A minibinder for a DsrE family protein, substitution by substitution

An aspartate at the end of a helix marked the polar side of the binding site on the target, a DsrE family protein from Pistricoccus aurantiacus. The other side was a leucine-rich helix near the N-terminus.

Target sequence: MISSRFTRLFLPLATLALGLGASVASQASSEDSTQAGAAEKAMVIVTSDSLQTQGMAMVLSRTMQQQGTELNILLCDQAGDLAISDYQSESALAPRDMKPEGLLQMIMDDGADVAVCALYLPNSDYQESDLREGVSVAQPPSMAEMMRDSDTKVFHF

Starting minibinder, 84 residues in three helices: SVAMRIAETRSQILALIGRTIELVAADISEEELERQKEKRIGEVQGHFAELHRLKKEATSPEEHAEIEQLRRVLRKLTLIIRAI

Predicted structure:
């Protein structure tokens, strides 16, 4: 009942507490680079206006997140609309009536970085205040650095 | 100050880890376990929202690095809580 769960989860929890308590001075960040069997970084670029393509991008992103992948989602072109707080897709995807913007919110709520391309807002009727809480405007140097990072897989939809 | 709010968030995350260790060790029903997991996920999500706000206000590389460290800890904590 409880000993199995304790045996599996106590060590990772204790490790998190020790790493956080050791703060910046200890610099234990080296662990991030070595045990990531399934814990890779992914940059997911979404540009499509297709509801099913957007949905697929969100389902695969959420699945990777649940498997431990650190996500950075970049929303460009027509998919930039997903970043707008009052945006709702016109229909939902079977079999669970999923809307891509809803799954995006769940992904972001669990700590993924979500950004809209710098070109999106200036070429839209929207302002930065129209973005969903938590969405940032992408900075090209940091996006380019991420795309060049050998530890980051880049996916485009 | 941004530095003080970061330190408060760090302290709160440490406390949340402690309460999660207690949950892992707890002898409670599956129904109550799920309620306690949901409560802790809500706390994690609240901390992500605060760290996002702090990231927009922070101006020093040290503050940005600490915020990012806290976010990495929270992502790992999320996976652990959902695995209980």
């Amino acid at each position: 009942m409880i000993s199995s769960r304790f045996t599996r989860l106590f060590l990772p929890l204790a490790t998190l507490a020790l790493g956080l308590g050791a703060s910046v001075a200890s610099q234990a960040s080296s662990e991030d680079s070595t045990q990531a069997g399934a814990a890779e970084k992914a940059m997911v670029i979404v540009t499509s206006d297709s509801l099913q393509t957007q949905g697929m991008a969100m389902v695969l992103s959420r699945t990777m997140q649940q498997q431990g992948t650190e996500l950075n989602i970049l929303l460009c072109d027509q998919a930039g609309d997903l970043a707008i707080s009052d945006y709702q897709s016109e229909s939902a995807l079977a079999p669970r009536d999923m809307k891509p913007e809803g799954l995006l919110q769940m992904i972001m709520d669990d700590g993924a970085d979500v950004a809209v391309c710098a070109l999106y807002l200036p070429n839209s009727d929207y302002q930065e205040s129209d973005l969903r809480e938590g969405v940032s405007v992408a900075q090209p140097p940091s996006m380019a650095e991420m795309m060049r990072d050998s530890d980051t897989k880049v996916f485009h939809f | 100050s941004v530095a003080m709010r970061i330190a408060e968030t760090r302290s709160q995350i440490l406390a949340l880890i402690g309460r999660t260790i207690e949950l892992v060790a707890a002898d409670i029903s599956e129904e109550e376990l799920e309620r306690q997991k949901e409560k802790r996920i809500g706390e994690v999500q609240g901390h992500f929202a605060e760290l996002h706000r702090l990231k927009k206000e922070a101006t020093s590389p040290e503050e940005h690095a600490e915020i990012e460290q806290l976010r990495r800890v929270l992502r790992k904590l999320t996976l652990i809580i959902r695995a209980i």

All structures here were predicted, and all changes in binding came from a computational model's assessment of those interfaces, not from measurement.

That aspartate, target D110, met binder Q45 and F48 from helix 2 and T78 and R82 from helix 3. Binder helices 1 and 3 also lay along the target's largely hydrophobic stretch from R5 to L20. The starting design was the first running best.

1. The mutant with R10K and R75Q underperformed the starting design in silico. In helix 1, K10 preserved the arginine's packing and hydrogen bond to the backbone of target L20. In helix 3, R75 had formed a salt bridge with target E70 and a hydrogen bond to the backbone of target G111, whereas neutral Q75 only grazed them. That loss was the likelier cause, though neither substitution was tested alone.

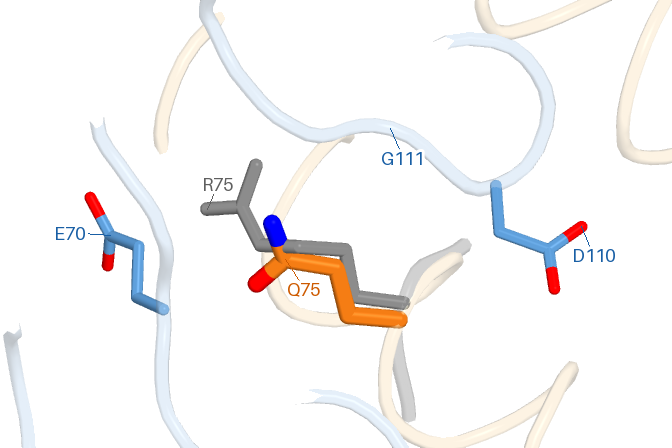
R75Q beside target E70, D110 and G111, with the old side chain gray, the new one orange and target residues blue. Each close-up shows one of several predicted models, with close polar atoms joined by dashes; the discussion ignores those that don't recur across predictions.

2. R82K and A83S, near the end of helix 3, lowered predicted affinity. Like the arginine, K82 paired with target D110 while sitting close to the positive target R62. A83 had scarcely reached target R8, and S83 made a backbone hydrogen bond to it. Elsewhere, binder R53 gained a salt bridge with target E133, but binder I80 lost target L9. These mixed changes did not clearly explain the decline.

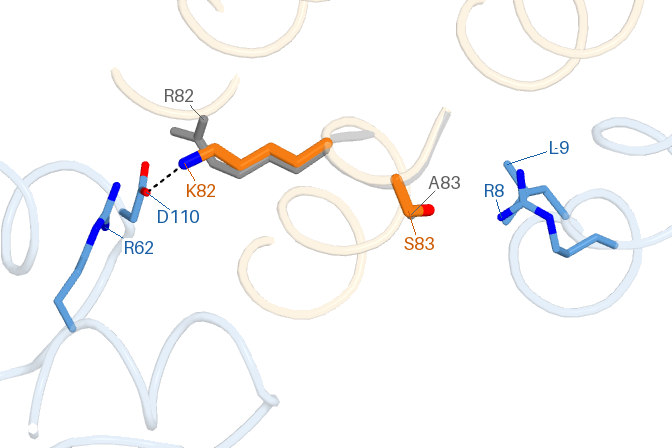
R82K and A83S with target R8, L9, R62 and D110.

3. L14E with H52F gave a better predicted binder, which became the running best. In helix 2, H52 had rested on target G134, and F52 extended that contact to target V135, plausibly because a nonpolar ring suited this loop. In helix 1, E14 kept the leucine's contact with target L20 but not A17. Binder R53 gained a salt bridge with target E133, and binder Q69 a hydrogen bond to the target G19 backbone, while helix 1 shed some other packing. Neither substitution could be credited separately.

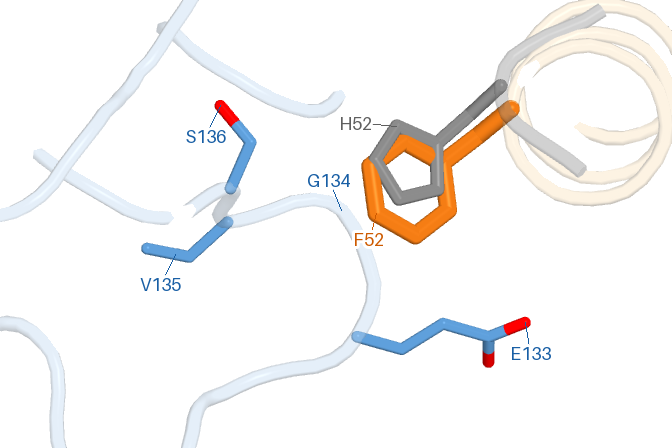
H52F beside target E133, G134, V135 and S136.

4. V24Q and Q45K left predicted affinity about the same and were not kept. V24, in helix 1, had nestled against target R5, F6 and L9, but polar Q24 hardly reached the target. In helix 2, K45 traded the glutamine's hydrogen bond with target D110 for a salt bridge with target D109. The new charge pair may have offset the lost packing and hydrogen bonds.

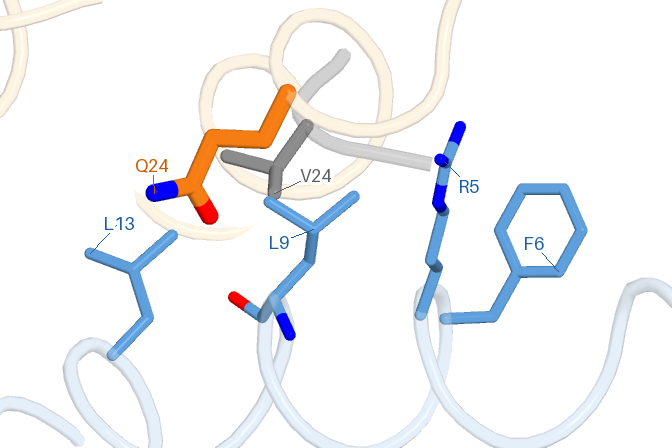
V24Q with target R5, F6, L9 and L13.

5. With R71K and R75L in helix 3, the mutant was a poorer predicted binder. K71 retained the salt bridge to target D113, but L75 could only lean on target E70 without pairing with its charge. Both positions lost their hydrogen bonds to the target G111 backbone. Together with the first mutant, this suggested that the acidic patch favored a positive residue at binder position 75.

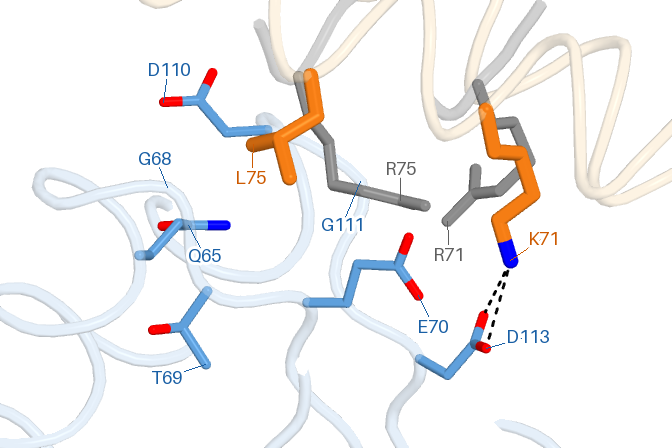
R75L and R71K among target Q65, G68, T69, E70, D110, G111 and D113.

6. A83E performed on a par with the running best in silico. The alanine's backbone hydrogen bond to target R8 gave way to packing of the longer glutamate against target L9. This looked like an even exchange at the tip of helix 3, and alanine stayed.

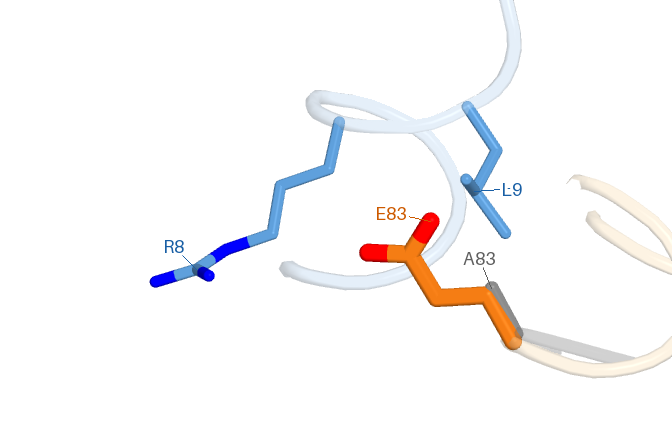
A83E beside target R8 and L9.

7. Predicted affinity was essentially unchanged by L33E, in helix 2. The leucine had only brushed target R5, whereas the glutamate formed a salt bridge with it. However, binder V24 stopped packing against that arginine, and binder A26 lost its backbone hydrogen bond to it. The new interaction seemed to replace existing ones, and the substitution was dropped.

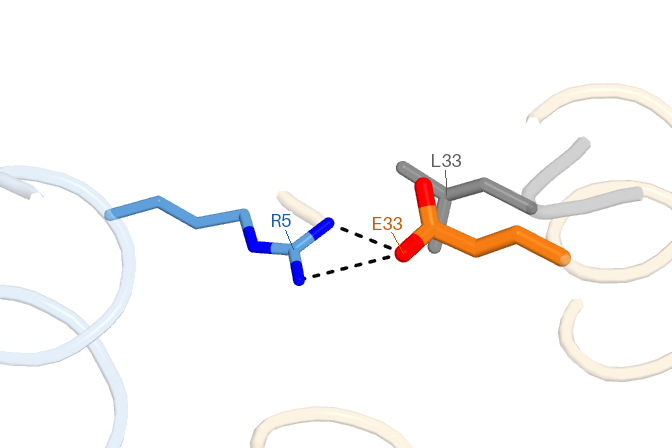
L33E next to target R5.

8. Q45Y made a far poorer predicted binder. Q45 had lain against target D109 and hydrogen-bonded to target D110. The mutant could not be placed reliably on the target, so its contacts were unknown. A rigid aromatic ring may have been too bulky where flexible glutamine and lysine had both fitted.

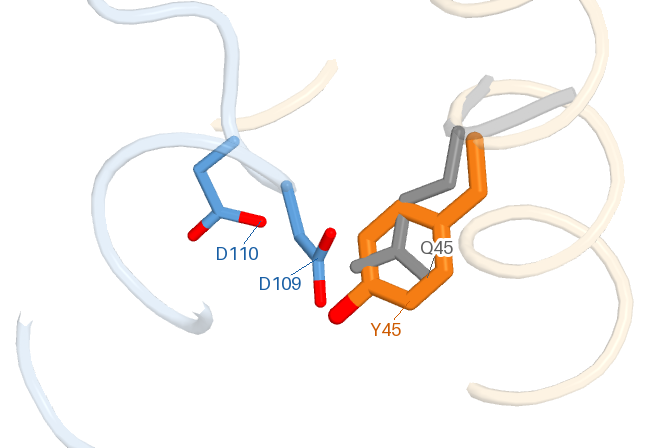
Q45Y laid onto the earlier design's pose, with target D109 and D110.

9. T78L, in helix 3, outperformed the running best in silico and was carried forward with L14E and H52F. Both threonine and leucine lay against target D110, so the larger side chain perhaps filled that space better. The benefit could also have been indirect: binder R10 and I13 regained packing on target L20, and binder V24 reached target L13, although binder R75 lost its hold on target G111.

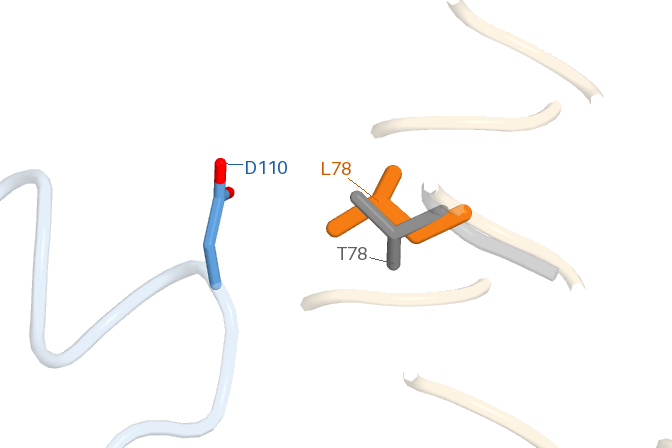
T78L against target D110.

10. Predicted affinity was much lower with L33K and K76N. L33 had been at the fringe of target R5, and K76, in helix 3, had rested on target L16. No trustworthy arrangement of the complex emerged for the mutant. K33 might have repelled the arginine, and the short, polar N76 might have failed to cover the leucine, but their effects could not be separated.

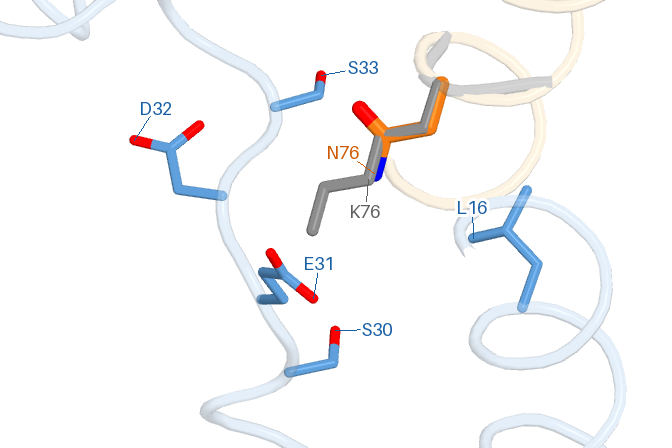
K76N laid onto the earlier design's pose, with target L16, S30, E31, D32 and S33.

11. The R10H mutant roughly matched the running best in silico and was not adopted. Histidine still lay against target L20 but lacked the arginine's hydrogen bond to its backbone. That bond therefore appeared to contribute little in this setting.

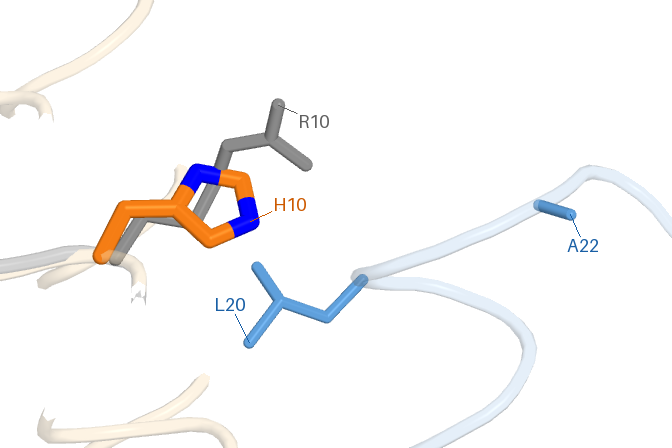
R10H beside target L20 and A22.

12. V24L with A83E yielded a comparable predicted binder, leaving the running best unchanged. L24 kept the valine's contacts with target F6, L9 and L13 and added F10, but let go of R5. E83 replaced a backbone hydrogen bond to target R8 with a salt bridge and also touched target L9. Both side chains suited their neighbors chemically, yet together they brought no net benefit.

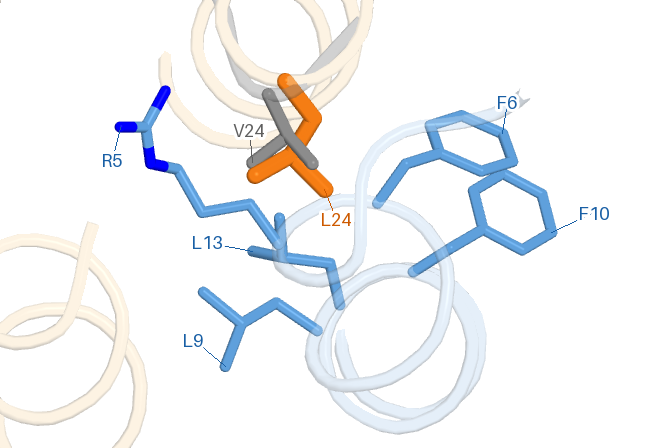
V24L among target R5, F6, L9, F10 and L13.

13. K76H underperformed by a wide margin in silico. The lysine had lain on target L16, while histidine only skimmed target L18 and D32. Helix 1 loosened too, with binder I17, T20 and I21 losing target A17, L13 and F10, respectively. Lysine's long, flexible hydrocarbon stem can serve as a packing surface, which neither histidine nor the earlier asparagine seemed able to supply.

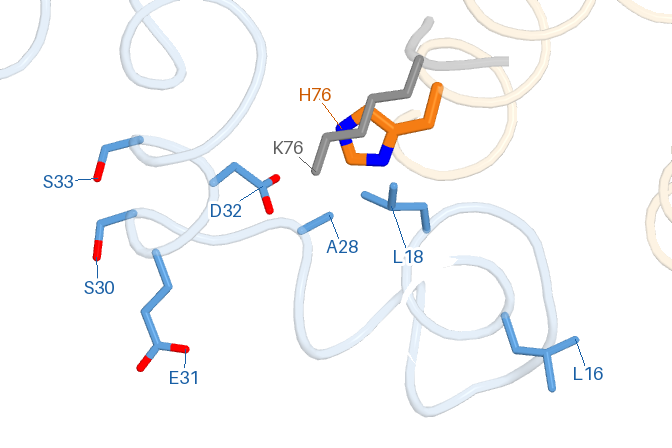
K76H with target L16, L18, A28, S30, E31, D32 and S33.

14. Predicted affinity was higher with A49K and R71K, and both joined the running best. In helix 2, A49 had made no consistent contact, and K49 just reached target D109, possibly adding a loose electrostatic attraction. K71 kept the salt bridge to target D113 but gave up the hydrogen bond to the target G111 backbone. Binder R75 then engaged both of those residues, which the leucine accompanying R71K in mutant 5 could not have done. The share owed to each substitution remained unknown.

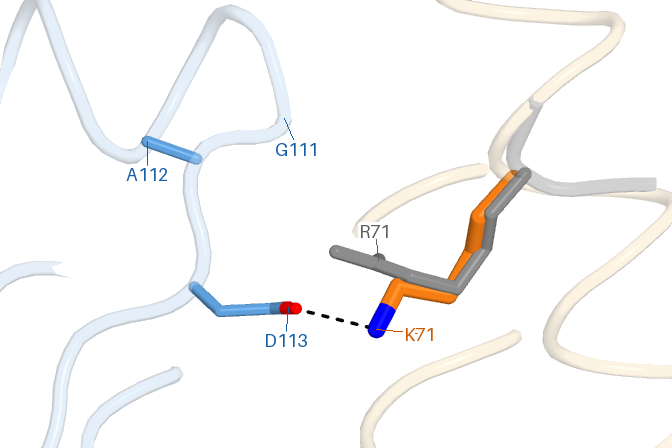
R71K beside target G111, A112 and D113.

15. F52E sharply lowered predicted affinity. The phenylalanine had covered target G134 and V135, and the model found no convincing placement for the mutant. Glutamate presumably removed useful nonpolar surface while bringing a negative charge toward an already acidic region.

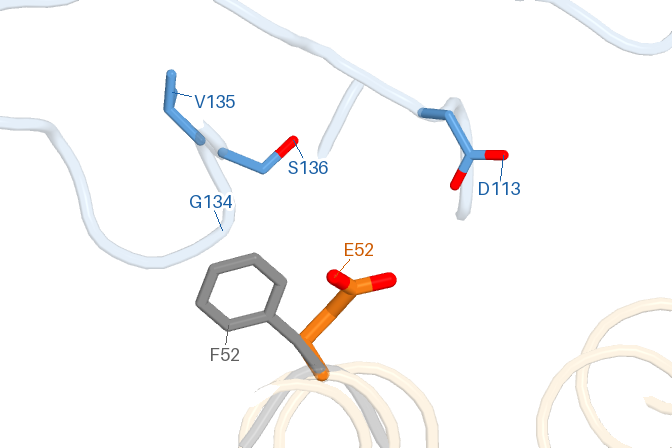
F52E laid onto the earlier design's pose, with target D113, G134, V135 and S136.

16. Combining I17W in helix 1 with L77I in helix 3 produced a poorer predicted binder. Both original residues had pressed on target L16, and I17 also on target A17, but neither replacement held a stable contact. Binder R10, I13 and E14 also lost interactions with target L20. Since both replacements were hydrophobic, the difficulty probably lay in size or shape.

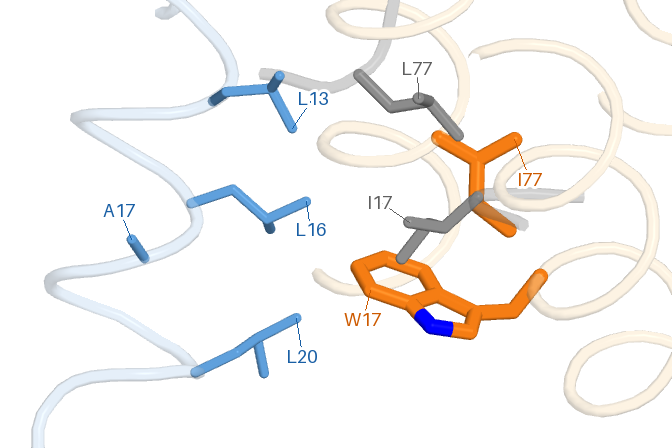
I17W and L77I with target L13, L16, A17 and L20.

17. The mutant carrying I17F and F52V underperformed the running best in silico. F17 kept target L16 but exchanged A17 for L20, and binder T20 and I21 lost target L13 and F10, respectively. The smaller V52 touched target G134 without reaching V135. An oversized residue at one position and an undersized one at the other could each have contributed.

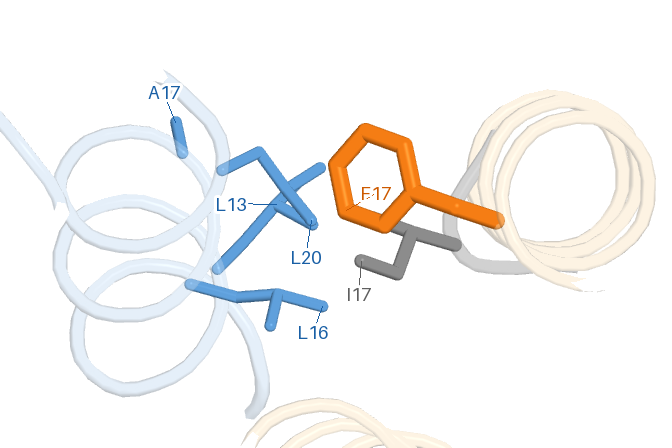
I17F among target L13, L16, A17 and L20.

18. With L79E, in helix 3, predicted affinity was lower. Leucine had sat against target G68, which glutamate only grazed, and binder R75 lost its salt bridge to target D113. A glycine leaves its backbone open to close packing, and leucine probably suited that surface better than a negative charge near the target's acidic residues.

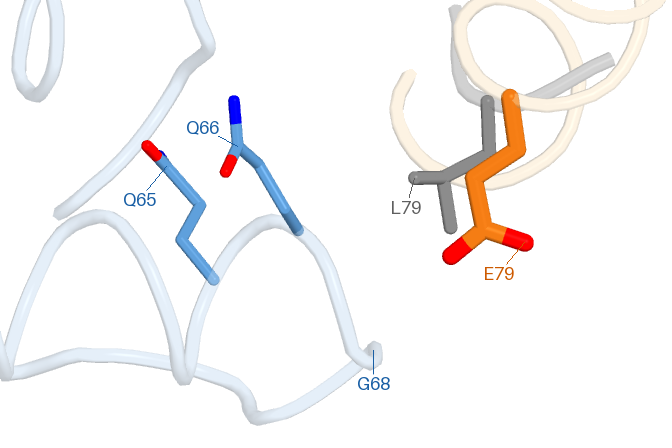
L79E beside target Q65, Q66 and G68.

The best design overall was mutant 14, which carried L14E, A49K, H52F, R71K and T78L. It was a far better predicted binder than the start, and its interface was modelled with confidence.

Final sequence: SVAMRIAETRSQIEALIGRTIELVAADISEEELERQKEKRIGEVQGHFKELFRLKKEATSPEEHAEIEQLKRVLRKLLLIIRAI

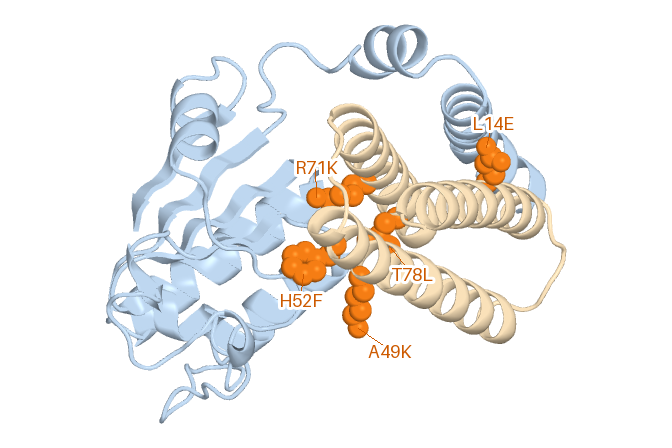
The whole final complex, with the target pale blue, the binder pale orange and side chains that differ from the start as orange spheres.

Against the target's N-terminal helix, the predictions favored a close-fitting, largely aliphatic surface. Binder I13, I17, I21, V24, V73, L77 and I80 supplied much of it, and lysine at position 76 was preferred against target L16. Mutants with aromatics at binder position 17 fared worse, though each carried a second substitution. Binder positions 10, 24 and 83 were more forgiving.

Around target D109, D110, D113 and E70, the predictions favored flexible hydrogen-bond donors and positive charges, as in binder Q45, K71, R75 and R82. They also favored nonpolar packing alongside those polar contacts: binder L78 on target D110, binder L79 on target G68, and a phenylalanine at binder position 52 spanning target G134 and V135.

The substitutions most clearly disfavored were glutamate at binder position 52 or 79, tyrosine at 45 and histidine at 76, and removing the charge at 75 also looked costly. Salt bridges introduced at positions 33, 45 and 83 came with the loss of other contacts and brought no predicted gain.